Q: The target is an acetyltransferase from Flavobacteriaceae, possibly just one domain of it: MIVKPEIVLVGGGGHCHSVLDVIEQENMFIIKGIIDNNLPINHNILDYKIIGADKDIPHLAKDQVYFLITVGQIKSYSVRLKLAKLLEKHECKIASVISPRAYVSRHARIGEGTVVMHNAFVNANAQIGKHCIINTNAGIEHDSIIGNFCHVSTGSIVNGDCTVGDGCFLGSHSTISNGMKIIENSVIGAGKFFK

The starting binder is a nanobody, numbered sequentially along its chain: QVQLQESGGGLVQPGGSLRLSCAASGRTSYSNPMGWFRQAPGKGREFVASIGFNVSRTDYTDSVKGRFTISRDNAKNTMYLQMNNLKPEDTATYYCARSKWYLPGRPESDYDHWGQGTQVTVSS

Predicted structure:
């Protein structure tokens, strides 16, 4: 039997609840707990507990423990970037998580720290950077390139041959037309059709 | 920095078996795929097999399918290549490598860290 490594989630908000469900379904990790600066130790997050705060990362990093940022991203990725740098400073092992209910082409490329949520799809020759959120029912079509620290929100579709720069937020159920370029740090509103 | 160390190479007769190991250590994510490449004298380095952090995601070049089995122990950060029914054409230096992407791939350019290699020689 293969012994599963442990994972610590960084951020105990609502996005963390959704990611916990994906981790359970993928079944590649033992969930050690969640760290959060604003919730007390032993506070329950579903069946799991807050086990510390950001200050505890160096102690936790000494074991065979993986980390995943579970702080959400709406319009700014600055908190996620700060956490990623903190994890890098302490040489933490970074997890990536892909729902078994997502379709991810074997020809796709996905950077570390990225989560692909339930029913999302990532099509052939698509490339997704580091620390992205490809949220529930989101779609990344063929040959599209997503930068680092992007959030493609619930039900958002990036059509084929698009380029999305770093730090972009694509709001829920937005649609990006084929062949579009979205400059870094862009915010596309929920339900928008970008052409 | 990631350090990859291969072991298990050697001299074997045709039809024989060897098991290669690749131990990963250092300061990087171990959730990335790992792979085996090989290089025969005078030839380019070619893909042999790869395995994801999700161990059900495996891939093999056609010439080794059914003879080689790649496996991985994520808790020990060690990848293995069980090579059965070895043939003289399997003679090469075998390199382990770590991918910069989460999903296993074949292109050499997907791999950003490499071991020093271990020699496998299949000869009478």
């Amino acid at each position: 039997m293969i012994v599963k490594p442990e994972i610590v989630l960084v951020g105990g908000g609502g996005h963390c609840h959704s990611v916990l469900d994906v981790i359970e379904q993928e079944n590649m990790f033992i969930i050690k707990g969640i760290i959060d600066n604003n919730l007390p130790i032993n506070h329950n997050i579903l069946d799991y507990k807050i086990i510390g705060a950001d200050k505890d990362i160096p102690h936790l990093a000494k074991d065979q423990v993986y980390f995943l940022i579970t702080v959400g991203q709406i319009k700014s990725y600055s908190v996620r970037l700060k956490l990623a740098k903190l994890l890098e400073k302490h040489e933490c092992k970074i997890a990536s998580v892909i729902s078994p209910r997502a379709y991810v082409s074997r020809h796709a490329r996905i950077g570390e720290g990225t989560v692909v949520m339930h029913n999302a799809f990532v099509n052939a020759n698509a490339q997704i950077g580091k620390h992205c959120i490809i949220n529930t029912n989101a779609g990344i079509e063929h040959d599209s390139i997503i930068g680092n620290f992007c959030h493609v929100s619930t039900g958002s579709i990036v059509n084929g041959d698009c380029t999305v720069g770093d730090g972009c937020f694509l709001g829920s159920h937005s649609t990006i037309s084929n062949g579009m370029k979205i400059i870094e740090n862009s915010v596309i509103g929920a339900g928008k059709f970008f052409k | 920095q990631v350090q990859l160390q291969e072991s298990g190479g050697g001299l074997v007769q045709p039809g024989g078996s060897l098991r290669l190991s690749c131990a990963a250590s250092g300061r990087t994510s171990y959730s990335n795929p790992m792979g085996w490449f090989r290089q025969a004298p005078g030839k380019g380095r070619e893909f042999v097999a790869s395995i994801g952090f999700n161990v059900s995601r495996t891939d093999y070049t056609d010439s080794v399918k059914g003879r080689f089995t790649i496996s991985r122990d994520n808790a020990k950060n060690t990848m293995y290549l069980q090579m059965n029914n070895l043939k003289p054409e399997d003679t090469a230096t075998y390199y382990c490598a770590r991918s910069k992407w989460y999903l296993p791939g074949r292109p050499e350019s997907d791999y950003d860290h490499w071991g020093q290699g271990t020699q496998v020689t299949v000869s009478s």

A: All structures and outcomes here are a model's predictions, plausible but never checked by measurement.

Q: The binder's G105, in CDR3, has no lasting contact with the target. Does G105→L weaken the interaction?

A: No, the predicted interaction tightens, and this variant becomes the reference. Leucine rests against the target's H107, probably covering loop surface that glycine, having no side chain, leaves bare. Elsewhere, binder S29 gains a hydrogen bond to target E112 and binder L103 reaches target V104, while binder S31 leaves target Y66.

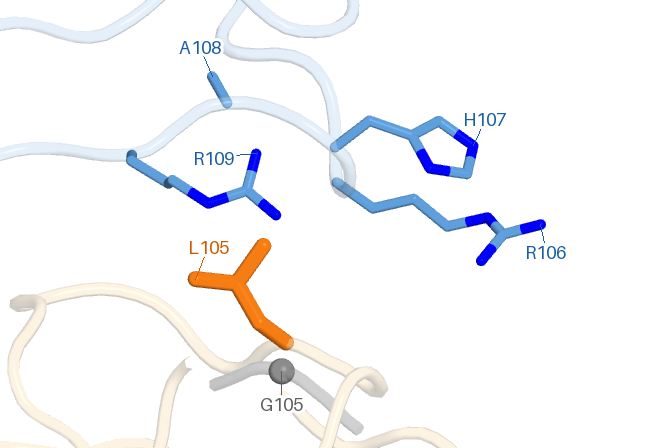
G105→L near target H107 and R109, with the old side chain gray, the new one orange and target residues blue. The close-ups each come from a single predicted structure, whose polar contacts are dashed; a bond that most other predictions lack is treated as absent in the text.

Q: Also in CDR3, Y102 touches the target's S96 and I98 and forms a backbone-to-backbone hydrogen bond with its I110. Would Y102→V be a stronger or a weaker candidate?

A: Stronger, the model suggests, so it is the new reference. Valine keeps the backbone bond and the S96 contact, and lies against I110 instead of I98. A compact nonpolar group may fit beside that bond more comfortably than a large ring.

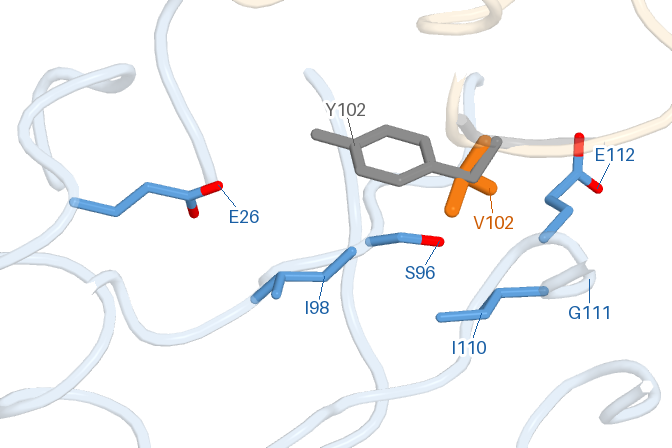
Y102→V among target S96, I98 and I110.

Q: In the reference, CDR1's S31 sits against target Y66. Does S31→N make the nanobody bind better?

A: No, predicted binding stays about the same, and serine remains. Asparagine keeps the Y66 contact and adds a hydrogen bond to the backbone of target I94. That bond may only repay the cost of taking the amide away from water.

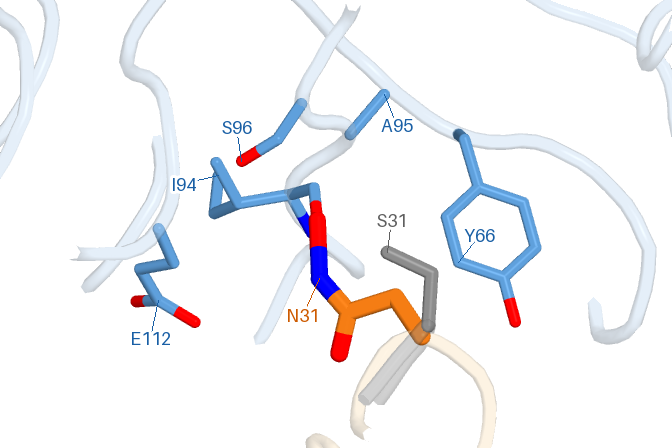
S31→N beside target Y66 and I94.

Q: CDR1's S29 touches target K93, and CDR3's D110 forms a salt bridge with target R109. Is binding stronger or weaker with S29→R + D110→W?

A: Weaker, by prediction. Both new side chains touch the same partners, but the salt bridge is gone and binder L105 loses target H107. Removing a charge pair could hurt, as could placing arginine beside a lysine; this variant cannot separate the two.

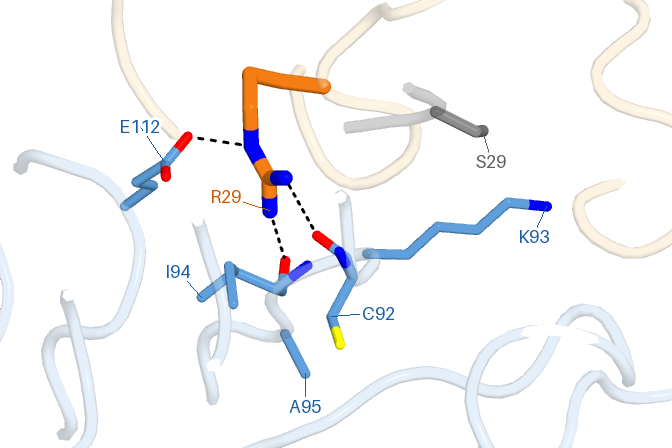
S29→R near target K93 and E112, with the old binder laid onto the new pose.

Q: The binder's L105 now lies against target H107 and R109. Would swapping the reference for L105→F improve our candidate?

A: No, it is a predicted setback. Phenylalanine keeps both partners and adds target A108, but binder L103 loses target I98. The larger, stiffer ring may shift neighboring CDR3 residues, costing more than its extra contact earns.

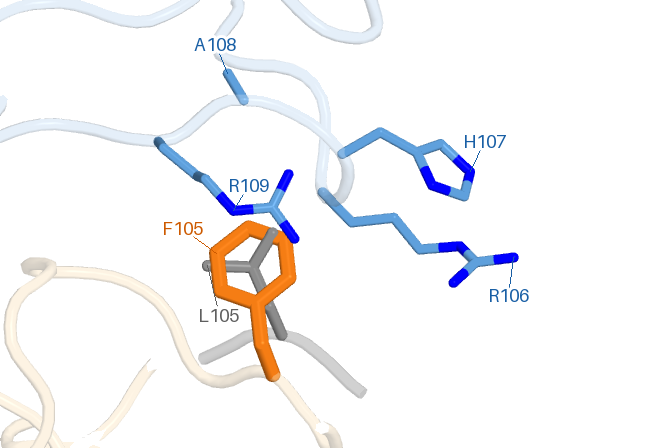
L105→F along the target loop from R106 to R109.

Q: CDR2's N54 rests on target M28, while CDR3's P104 only grazes target R106. Would ordering N54→G + P104→S give me a better binder?

A: No, a far worse one is expected. Glycine hardly reaches M28, serine makes no lasting contact, and binder L105 comes away from both H107 and R109. Gaining a glycine and losing a proline could each loosen a loop, so neither mutation can be blamed alone.

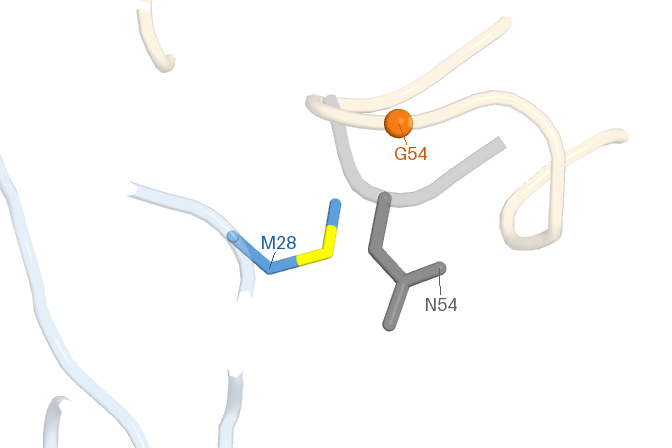
N54→G beside target M28.

Q: CDR3's W101 spreads across target R109, I110, G111 and Q127. Does W101→Y weaken the interaction?

A: Yes, the predicted weakening is large. Tyrosine keeps R109 and I110 but no longer reaches G111 or Q127, and binder L105 loses H107. Being aromatic is apparently not enough: this patch seems to need the breadth of tryptophan's fused rings.

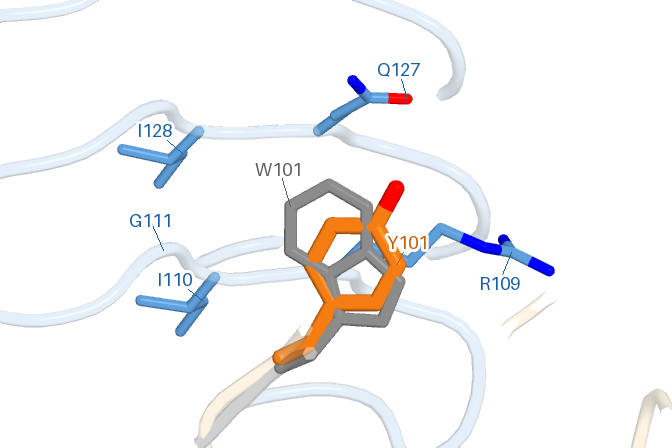
W101→Y near target R109, I110, G111 and Q127.

Q: Back to binder N54, which contacts target M28. Would N54→T make a stronger or a weaker candidate?

A: Neither; it looks equivalent in the model, so asparagine stays. Threonine only brushes target E26, M28 and S96, and binder F53 loses its own contact with M28. Close contact with that methionine therefore seems dispensable.

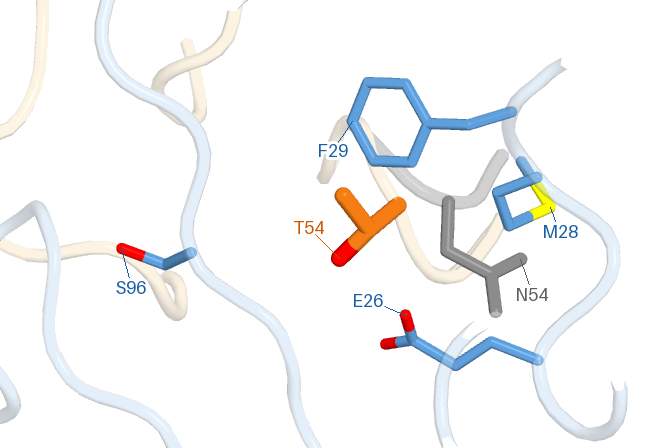
N54→T near target E26, M28 and S96.

Q: The binder's V102 touches target S96 and I110, with a backbone hydrogen bond to the latter. Does V102→T improve binding?

A: No, it is predicted to bind worse, even though threonine keeps those interactions, reaches target G111 and E112, and adds another hydrogen bond to the I110 backbone. The side chains are similar in shape, so the likely cost is burying a hydroxyl where a methyl group was.

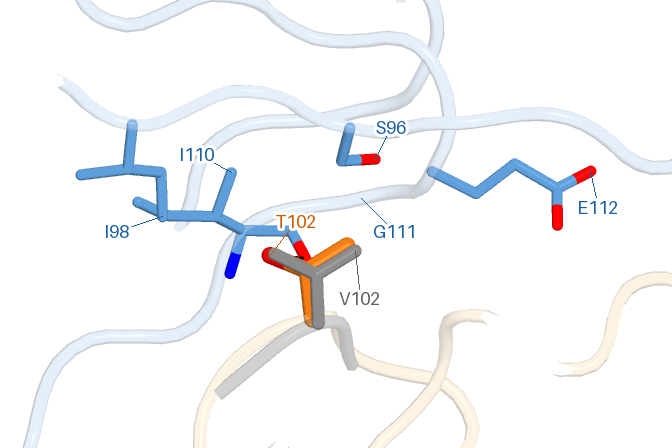
V102→T among target S96, I110, G111 and E112.

Q: L105→G would restore the starting residue, removing the leucine that touches target H107 and R109. Stronger or weaker?

A: Weaker, the model says. Glycine again has no lasting contact, so leucine's advantage holds with V102 present. With phenylalanine also falling short, a medium-sized hydrophobic side chain seems to suit this spot.

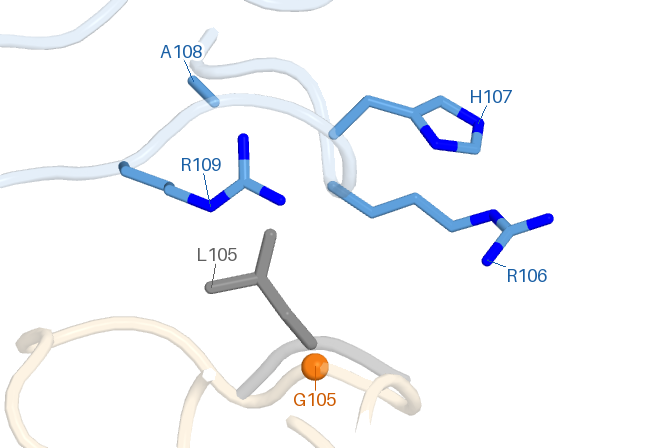
L105→G near target H107 and R109.

Q: Binder D110 both lies against target R109 and forms a salt bridge with it. Would replacing the reference with D110→H be an improvement?

A: No, the prediction is a step back. Histidine still touches R109 but, being mostly neutral, forms no salt bridge. With nothing else mutated, this suggests that the negative charge matters, and its loss may also help explain the earlier variant containing D110→W.

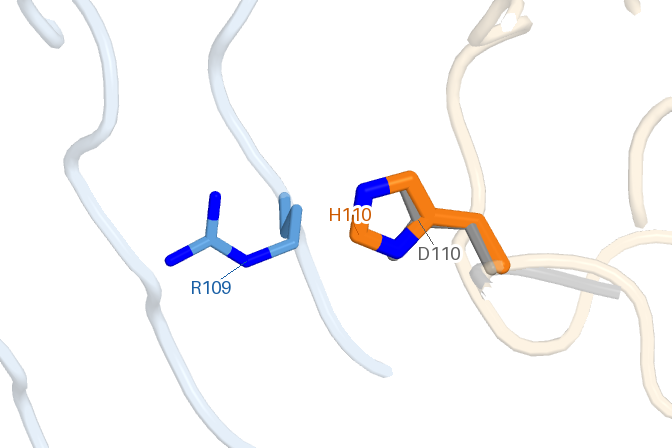
D110→H beside target R109.

Q: CDR2's F53 contacts target P5, M28 and F29, and binder W101 covers target R109 to G111 plus Q127. Would F53→M + W101→D be a better binder to order?

A: No, it is predicted to be far worse. The model cannot place this nanobody reliably, so there are no new contacts to interpret. Since even tyrosine was costly at 101, a small, charged aspartate could be enough to explain it; the effect of F53→M alone is unknown.

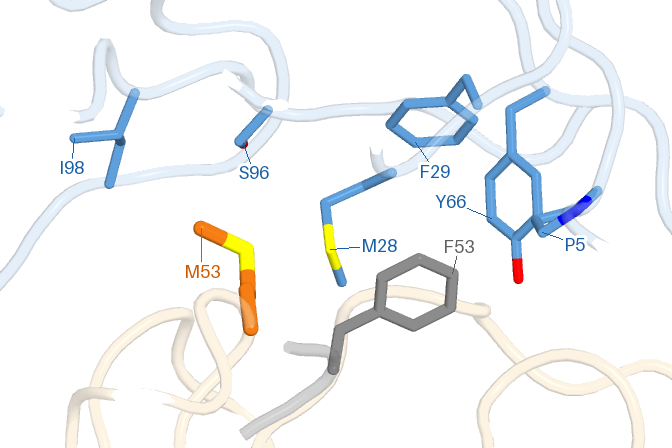
F53→M near target P5, M28, F29 and Y66.

Q: In CDR1, R27 touches target E91 and S31 touches target Y66. Does R27→F + S31→L weaken the interaction?

A: No, the computed interaction is essentially unaffected, and the reference stands. Phenylalanine finds no lasting partner, while leucine meets target F29, Y66 and A95. Binder Y30 gains a backbone hydrogen bond to Y66 and binder V102 reaches target E112, but binder F53 loses F29. The gains and losses may cancel.

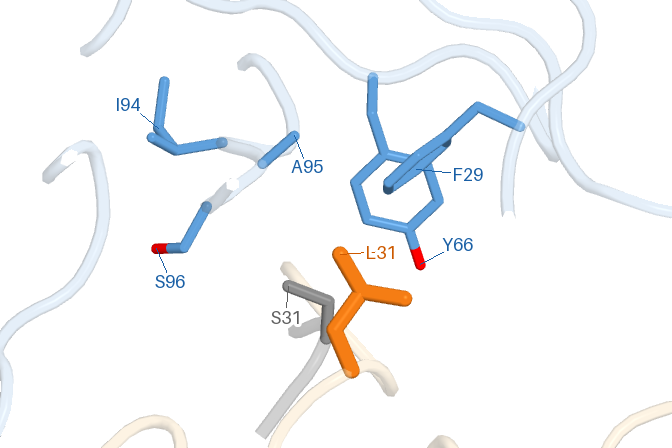
S31→L near target F29, Y66 and A95.

Q: And R27→N alone, replacing the binder arginine that touches target E91: a stronger or a weaker candidate?

A: Neither; the prediction is about level, so arginine stays. The shorter, neutral asparagine scarcely reaches E91. That this costs so little suggests the contact is peripheral, despite the opposite charges in the reference.

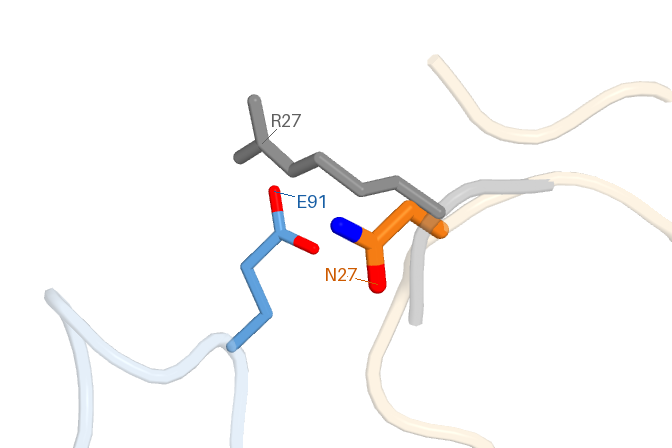
R27→N beside target E91.

Q: Neither N32 nor P33 in CDR1 keeps any contact with the target. Does N32→L + P33→A make the nanobody bind better?

A: Yes, predicted binding goes up, and both mutations enter the reference. Leucine settles against target E112, while alanine makes no lasting contact. Binder N54 gains a hydrogen bond to target E26, binder D59 a salt bridge with target R106, and binder L103 a contact with target I110; binder F53 loses M28. The added leucine surface, a loop freed of proline, or both may let the nanobody sit differently.

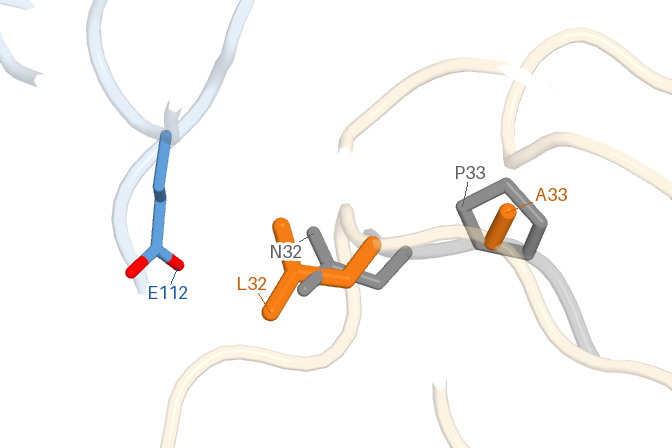
N32→L + P33→A near target E112.

Q: Which design comes out best overall?

A: That last variant, carrying N32→L + P33→A + Y102→V + G105→L. It is predicted to bind far better than the starting nanobody, with a confidently modelled interface: QVQLQESGGGLVQPGGSLRLSCAASGRTSYSLAMGWFRQAPGKGREFVASIGFNVSRTDYTDSVKGRFTISRDNAKNTMYLQMNNLKPEDTATYYCARSKWVLPLRPESDYDHWGQGTQVTVSS

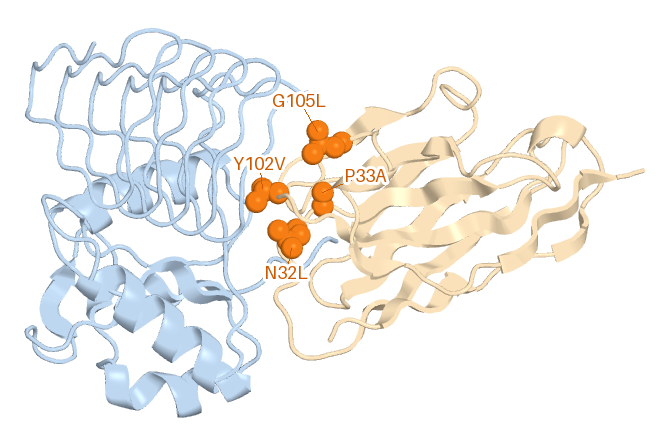
The final complex, with the target pale blue, the binder pale orange and side chains that differ from the start as orange spheres.

Q: What does this target want from a binder?

A: The predictions favor a CDR3 fitted closely to the target loop from H107 to G111. That means broad tryptophan at binder 101, compact nonpolar valine at 102 with its backbone bonded to target I110, medium-sized leucine at 105, and negatively charged aspartate at 110 facing target R109. Binder L103 adds hydrophobic contact with target I98, V104 and I110.

Outside CDR3, they favor L32 and A33 as a pair. Binder F53 against target P5, F29 and Y66 and the salt bridge from binder D59 to target R106 also belong to the final interface, though neither is tested alone. Binder positions 27 and 31 appear tolerant, and 54 accepts threonine.

The predictions argue against shrinking W101, putting tyrosine or threonine at 102, using glycine or phenylalanine at 105, removing the charge of D110, and combining N54→G + P104→S. Extra contacts or hydrogen bonds do not by themselves raise predicted binding here; side chains seem to need the size and polarity that suit their spot.